# Fitting a nanobody to Culp2

Aromatic rings are usually easy to bury, whereas charged groups resist giving up their water. A binder has to accommodate both at this site on Culp2, a probable carboxylesterase from Mycobacterium bovis. Every structure and binding outcome here comes from computational prediction, with nothing measured.

The target: GYPGAVAPATAACPDAEVVFARGRFEPPGIGTVGNAFVSALRSKVNKNVGVYAVKYPADNQIDVGANDMSAHIQSMANSCPNTRLVPGGYSLGAAVTDVVLAVPTQMWGFTNPLPPGSDEHIAAVALFGNGSQWVGPITNFSPAYNDRTIELCHGDDPVCHPADPNTWEANWPQHLAGAYVSSGMVNQAADFVAGKLQ

The starting nanobody (VHH): EVQLVESGGGLVKPGGSLRLSCAASGFTLRKTDSAWFRQAPGKEREFVSAIDFVGYTNYVDSVKGRFTISRDNAKNSLYLQMNSLRAEDTAVYYCAAYNPMNFFSNSFSYWGQGTLVTVSS

The predicted pose of the binder on its target:
């Protein structure tokens, strides 16, 4: 053929894609927990695993994060319908993920809920340090995810294991991203998700 | 009445240093996660650095090694030491304080009015 007429190739769809929301005050990207989780998952599967970093300021604007995650999941469902999506998050980012997967209609600043049927594209959900006092676990509100969600809370992490408020400061190190990595919980989540991706 | 008041901004040449201060009144800063944000003209507000209520720190990659956040609980104040300043550091800098246990409400978030930092030769 005549080589000057070739259109640019579109990027191939990955086999799976982790869609991850970082914790509060982490720099843009997927954060410490997200990076460790993706690295561990990639080491456990013989599949091309893509990554999307949820775009939001990570200051307390969960709605901005939820709208971005939802829009990206919808975009992937349309452009890459066979890609196995793995939404997840750490700390504030887990709350972002809760809203996307548990809230089916517009609520507060979350204006872009997932359409019905979106669960067909979601193979697994990974949540770390999840403070779900407003929404509750996504499995209570979205039973489609009951068998494919791992939700991990490190030790006495006060965000997900609130106890006596006088102990929260002492227990705060158990919530930190490094604690989730060093405890082996990232590998535990990666084992679970790898099983769902087969 | 709750206030955060930033000070210490100004005009500085590239390579210079400034120390920003943020005085808190009406609440105790040590019980909060505290942070500096900045907003350059025509840009969205962006995260710079944070210190959590137990003292662990985070920095955006572009300022690591150049900026140091600290908190003085006796003076109820937050600081940002900015060294090796660059033109791209030009922005209004805001301090903010957050309740570490409240992820779903901005009603516990406090923001200052900002202090201008201009880095220009």
């Amino acid at each position: 053929g005549y080589p000057g007429a070739v259109a640019p190739a579109t990027a191939a769809c990955p086999d799976a894609e982790v869609v991850f929301a970082r914790g509060r005050f982490e720099p843009p990207g997927i954060g410490t927990v997200g990076n460790a989780f993706v690295s561990a998952l990639r080491s456990k599967v013989n599949k091309n695993v893509g990554v999307y970093a949820v775009k939001y300021p990570a200051d307390n604007q969960i709605d901005v994060g939820a709208n971005d995650m939802s829009a990206h999941i919808q975009s992937m469902a349309n452009s890459c319908p066979n890609t196995r999506l793995v939404p997840g998050g750490y700390s504030l980012g887990a709350a972002v993920t809760d809203v996307v997967l548990a809230v089916p209609t517009q609520m507060w600043g979350f204006t872009n809920p997932l359409p019905p049927g979106s669960d067909e594209h979601i193979a697994a959900v990974a949540l770390f340090g999840n403070g779900s006092q407003w929404v509750g676990p996504i499995t209570n509100f979205s039973p489609a995810y009951n068998d494919r969600t791992i939700e991990l809370c490190h030790g006495d992490d006060p965000v997900c294991h609130p106890a006596d408020p006088n102990t929260w400061e002492a227990n705060w190190p158990q919530h930190l991203a490094g604690a989730y990595v060093s405890s082996g919980m990232v590998n535990q989540a990666a084992d679970f998700v790898a099983g769902k991706l087969q | 009445e709750v206030q955060l008041v930033e000070s210490g901004g100004g005009l500085v040449k590239p390579g210079g240093s400034l120390r920003l201060s943020c005085a808190a009144s009406g609440f105790t800063l040590r019980k909060t996660d505290s942070a500096w944000f900045r907003q350059a003209p025509g840009k969205e507000r962006e995260f710079v650095s944070a210190i959590d209520f137990v003292g662990y720190t985070n920095y955006v990659d572009s300022v690591k090694g150049r900026f140091t956040i600290s908190r003085d609980n006796a003076k109820n104040s937050l600081y940002l030491q900015m060294n090796s300043l660059r033109a791209e550091d030009t922005a209004v800098y805001y301090c903010a304080a957050y309740n570490p246990m409240n992820f779903f409400s901005n009603s516990f978030s406090y923001w200052g009015q900002g202090t201008l930092v201009t880095v220009s030769s």

Residues are numbered sequentially along each chain. Each design modifies the current lead, the best nanobody so far.

## CDR3 and the target's loops

What does the binder do with phenylalanine in place of Tyr98 and asparagine in place of Phe108? The starting nanobody has no reliable binding pose, so the old contacts are unknown.

Predicted affinity rises sharply, and this design becomes the current lead. Phe98 rests against target Arg24, Phe25, Asp59 and Asn60, while Asn108 only grazes that asparagine. Losing the hydroxyl may make ring 98 easier to bury, but neither substitution can be credited separately.

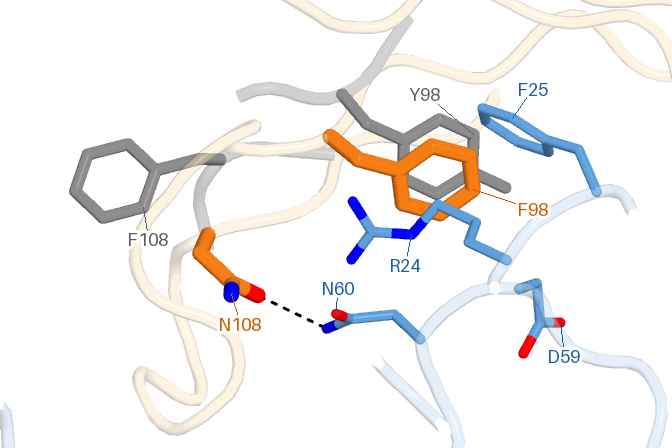
Phenylalanine in place of Tyr98 and asparagine in place of Phe108, with old side chains gray, new ones orange, and target Arg24, Phe25, Asp59 and Asn60 blue. In every panel, a dashed line is a polar contact in that particular model; some don't hold up in repeat predictions, and the text doesn't count them.

## Around the target's tryptophans

How does threonine in place of Asp52 fare? This CDR2 aspartate lies against target Trp172 and hydrogen-bonds to it.

The design is a far poorer predicted binder, so Asp52 stays. The nanobody can no longer be placed with confidence. Threonine, branched and neutral, probably cannot reproduce the carboxylate's hydrogen bond.

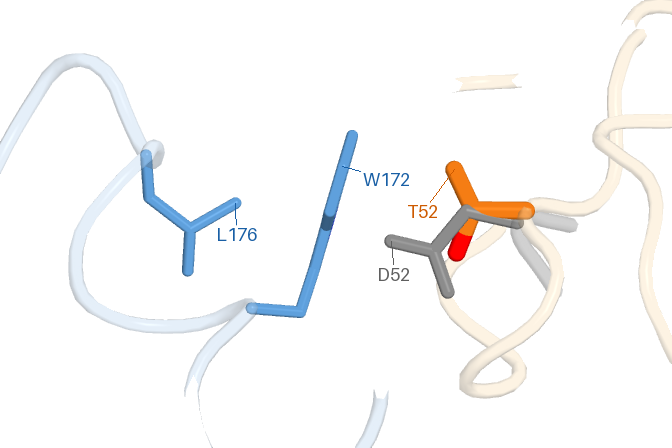
Threonine in place of binder Asp52, with target Trp172 and Leu176.

What about lysine in place of Val54, which touches target Glu169 and Trp172?

The substitution is computed to be strongly unfavorable and is dropped. No dependable pose remains. Although a nearby glutamate might seem to invite lysine, this spot may need a compact, nonpolar side chain.

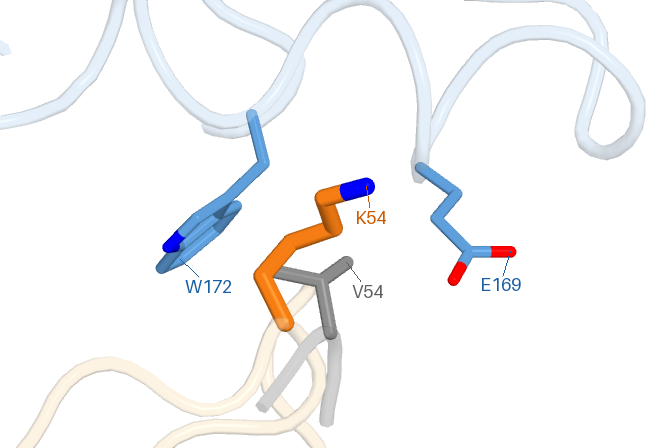
Lysine in place of binder Val54, with target Glu169 and Trp172.

What follows from arginine in place of Asn102, a CDR3 residue lying against target Trp134?

Predicted affinity falls, and the current lead stands. Arginine still meets Trp134, and binder Asn106 gains a hydrogen bond to target Asn60. However, binder Met101 loses target Trp134 and binder Phe104 loses target Val135, suggesting that the longer side chain disturbs its neighbors' packing.

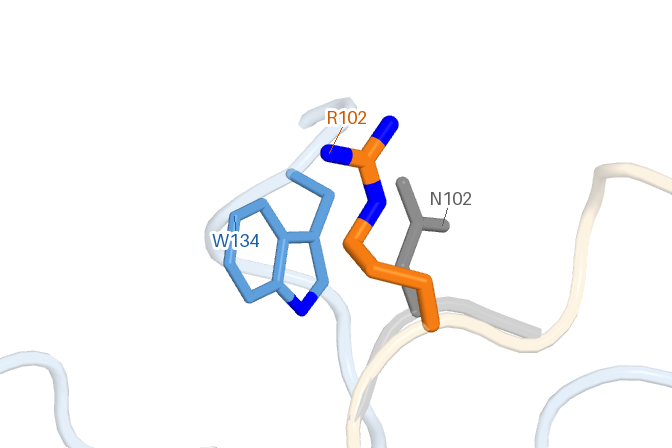
Arginine in place of binder Asn102, with target Trp134.

## The loop bearing target Arg24 and Phe25

How does CDR1 respond to arginine in place of Asp33? The aspartate forms a salt bridge with target Arg24 and touches the adjacent Phe25.

This is expected to reduce affinity greatly, and Asp33 is retained. The design has no trustworthy pose, plausibly because it sets a bulky positive group opposite the target's own arginine.

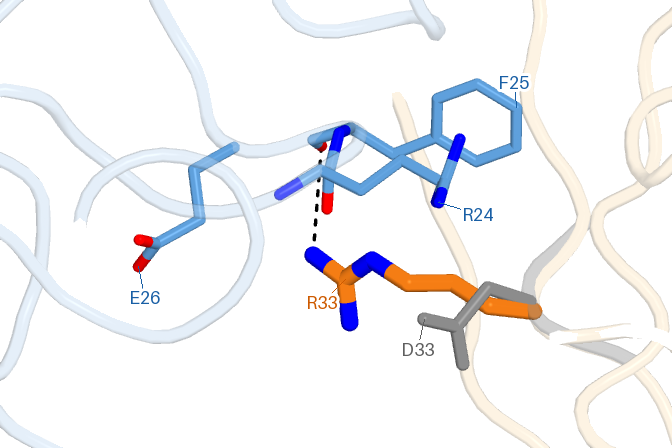
Arginine in place of Asp33, with the old binder overlaid on the new pose, and target Arg24, Phe25 and Glu26.

What happens with isoleucine in place of Ser109, a CDR3 residue that contacts target Asn60?

The result is a far better predicted binder and becomes the current lead. Isoleucine spans target Arg24, Phe25, Asp59 and Asn60, probably filling space that serine leaves open. The pose also shifts: binder Lys31 gains packing and a salt bridge with target Glu169, and binder Phe47 reaches target Glu26. In exchange, the binder gives up Asp33's salt bridge to Arg24, Asp52's hydrogen bond to Trp172 and Val54's contact with Glu169. The gain may therefore reflect the whole rearrangement.

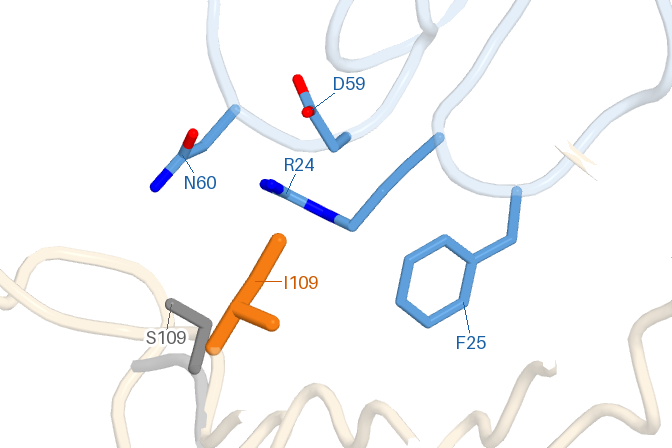
Isoleucine in place of Ser109, with the old binder overlaid on the new pose, and target Arg24, Phe25, Asp59 and Asn60.

## The helical face around target Glu169 and Trp172

Does threonine in place of Val54 matter? In the shifted pose, this valine sits against target Pro173 and Leu176.

The substitution is computed to be unfavorable, so valine remains. Threonine keeps only Leu176. Binder Phe53 loses target Glu169 and Pro173, and binder Val60 loses target Pro28, although binder Phe104 gains target Gly131. Threonine is nearly valine's shape, so this result, like lysine's, suggests a preference for nonpolar surface.

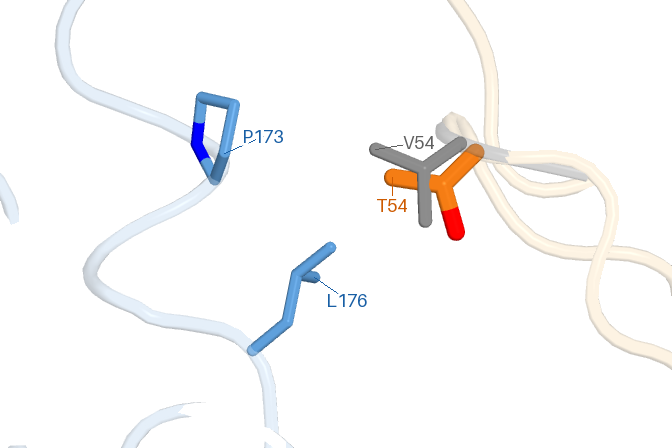
Threonine in place of binder Val54, with target Pro173 and Leu176.

What is the effect of glutamate in place of Asp33, which now touches only target Phe25?

Predicted affinity rises, and Glu33 joins the current lead. It keeps the Phe25 contact and hydrogen-bonds to target Trp172, while binder Val60 parts from target Pro28. The extra methylene likely brings the carboxylate within reach of the tryptophan, offering an acceptor that arginine's side chain lacks.

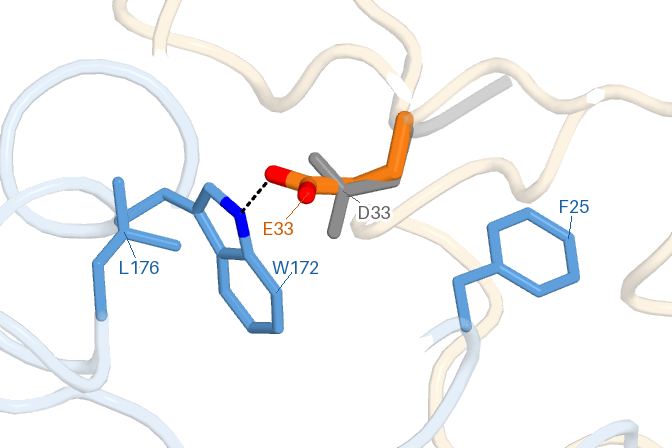
Glutamate in place of binder Asp33, with target Phe25, Trp172 and Leu176.

How do asparagine in place of Arg30 and valine in place of Glu33 behave together? Arg30 forms a salt bridge with target Glu169, and Glu33 touches target Phe25 and hydrogen-bonds to Trp172.

Predicted affinity falls steeply, and neither substitution is kept. The pose becomes uncertain. Asparagine cannot supply the salt bridge, nor valine the side-chain hydrogen bond, and either loss or both could be responsible.

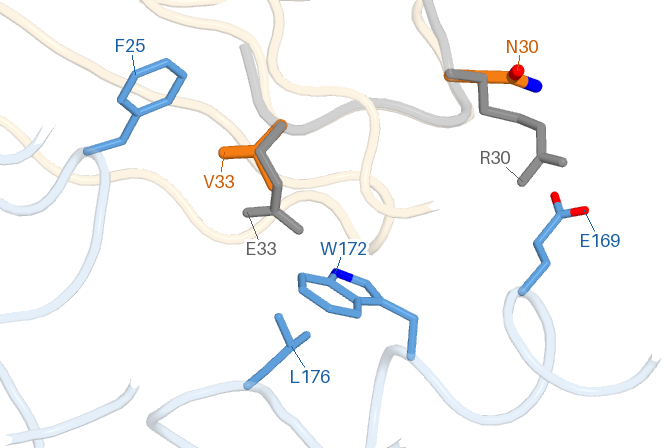
Asparagine in place of binder Arg30 and valine in place of Glu33, with target Phe25, Glu169, Trp172 and Leu176.

What comes of arginine in place of Met101, which leans on target Trp168 from CDR3?

This design is a poorer predicted binder and is set aside. Arginine merely brushes target Trp168 and Glu169, and binder Pro100 loses its backbone hydrogen bond to Trp168. Methionine's nonpolar packing may help hold the loop in position for that bond.

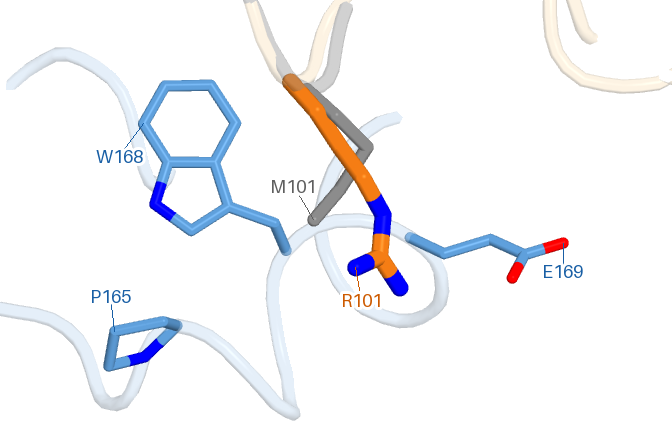
Arginine in place of binder Met101, with target Pro165, Trp168 and Glu169.

And leucine in place of Phe53, whose ring lies against target Glu169, Trp172 and Pro173?

Leucine is expected to reduce affinity, so Phe53 stays. Of those partners only Trp172 remains, though binder Val60 regains target Pro28. The broad ring seems to cover this surface more fully than a smaller, branched group.

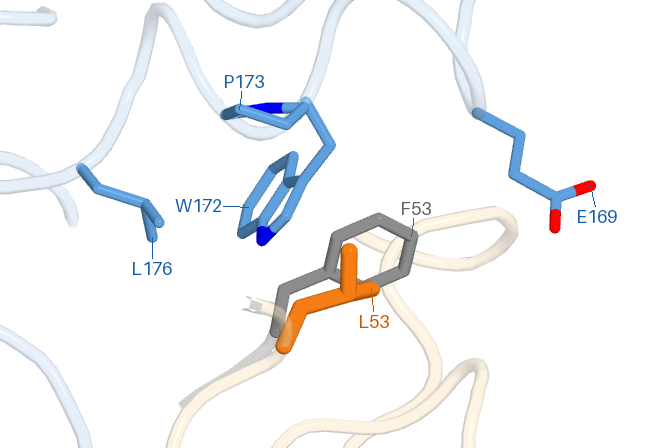
Leucine in place of binder Phe53, with target Glu169, Trp172, Pro173 and Leu176.

## From target Asn60 across to Trp168

What changes with aspartate in place of Ile109? In the current lead, the isoleucine contacts target Phe25, Asp59 and Asn60.

The substitution is computed to be highly unfavorable, and Ile109 remains. Aspartate keeps only Asn60, to which it hydrogen-bonds, and the pose moves. Binder Glu33 trades its hydrogen bond to target Trp172 for a salt bridge with Arg24, and binder Lys31 separates from target Glu169. Binder Phe37 and Ala50 gain target Asp59 and Phe25, respectively. As with serine, a small polar group apparently cannot match isoleucine's packing, and Asp59 may also repel the new charge.

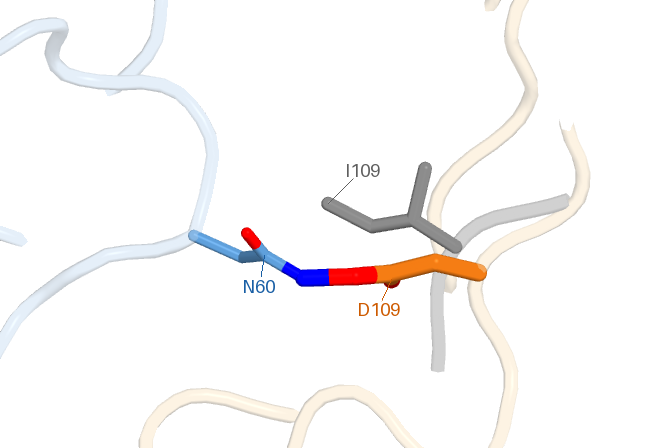
Aspartate in place of Ile109, with the old binder overlaid on the new pose, and target Asn60.

How does the binder fare with asparagine in place of Lys31 and tyrosine in place of Ala35? Lys31 lies along target Glu169 in a salt bridge, and Ala35 touches target Phe25.

A much poorer predicted binder results, leaving the current lead unchanged. No reliable pose emerges. The cause could be the missing positive charge, crowding of Phe25 by the large tyrosine, or both.

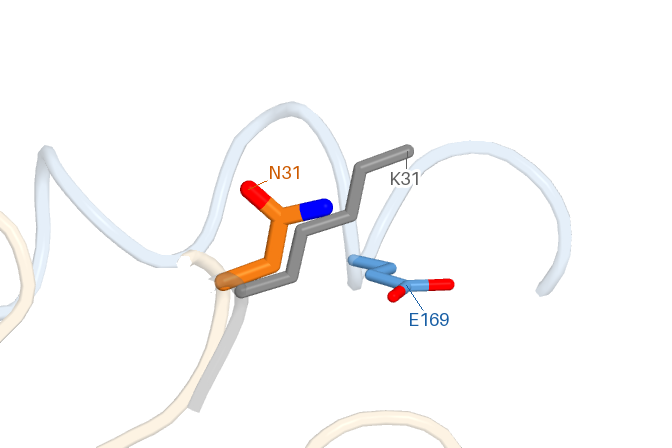
Asparagine in place of Lys31, with the old binder overlaid on the new pose, and target Glu169.

What does tryptophan in place of Phe103 do? This CDR3 ring nestles against target Val159, Trp168 and Trp172.

Predicted affinity is essentially unchanged, and Phe103 is kept. Tryptophan meets the same residues, which suggests that the site tolerates a larger ring but gains little from it.

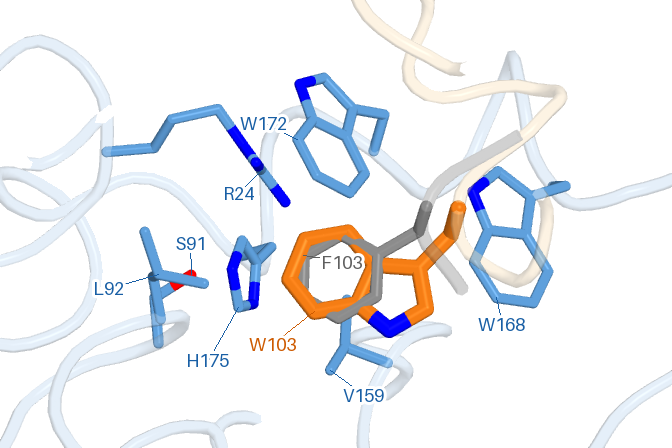
Tryptophan in place of binder Phe103, with target residues including Val159, Trp168 and Trp172.

## The whole interface

The best design carries glutamate in place of Asp33, phenylalanine in place of Tyr98, asparagine in place of Phe108 and isoleucine in place of Ser109. It is a far better predicted binder than the start, and its interface is modelled with confidence.

Its sequence: EVQLVESGGGLVKPGGSLRLSCAASGFTLRKTESAWFRQAPGKEREFVSAIDFVGYTNYVDSVKGRFTISRDNAKNSLYLQMNSLRAEDTAVYYCAAFNPMNFFSNSNIYWGQGTLVTVSS

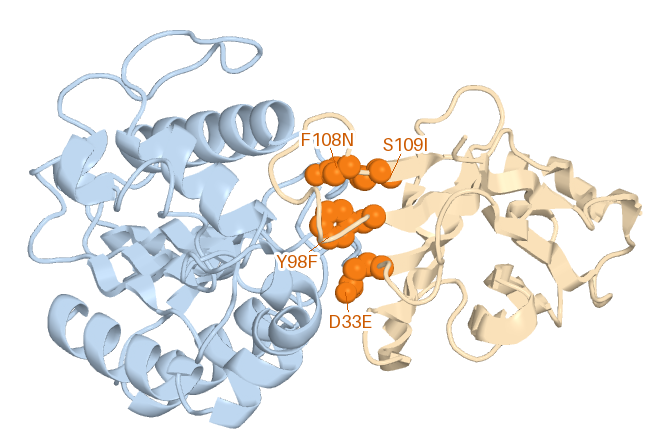
The whole final complex, with the target pale blue, the binder pale orange, and side chains that differ from the start as orange spheres.

The predictions favor nonpolar packing on two regions of Culp2. Around target Phe25, the binder uses aromatic Phe98 and aliphatic Ile109, along with small Ala35 and framework Phe37 and Phe47. On the face bearing target Trp168, Trp172 and Pro173, it uses rings at 53, 103 and 104 and nonpolar Val54, Pro100 and Met101. Either phenylalanine or tryptophan serves at 103.

Charge is favored where it has a well-placed partner: binder Glu33 reaches target Trp172, and binder Arg30 and Lys31 pair with target Glu169, although neither basic residue is tested alone. Backbone hydrogen bonds link binder Pro100 and Asn106 to target Trp168 and Asn60, respectively.

In the binder, the predictions disfavor arginine at 33, 101 or 102, polar or charged side chains at 54 and 109, leucine at 53 and, at least in the earlier pose, threonine at 52. They suggest that a nearby opposite charge is not reason enough to give up a nonpolar contact.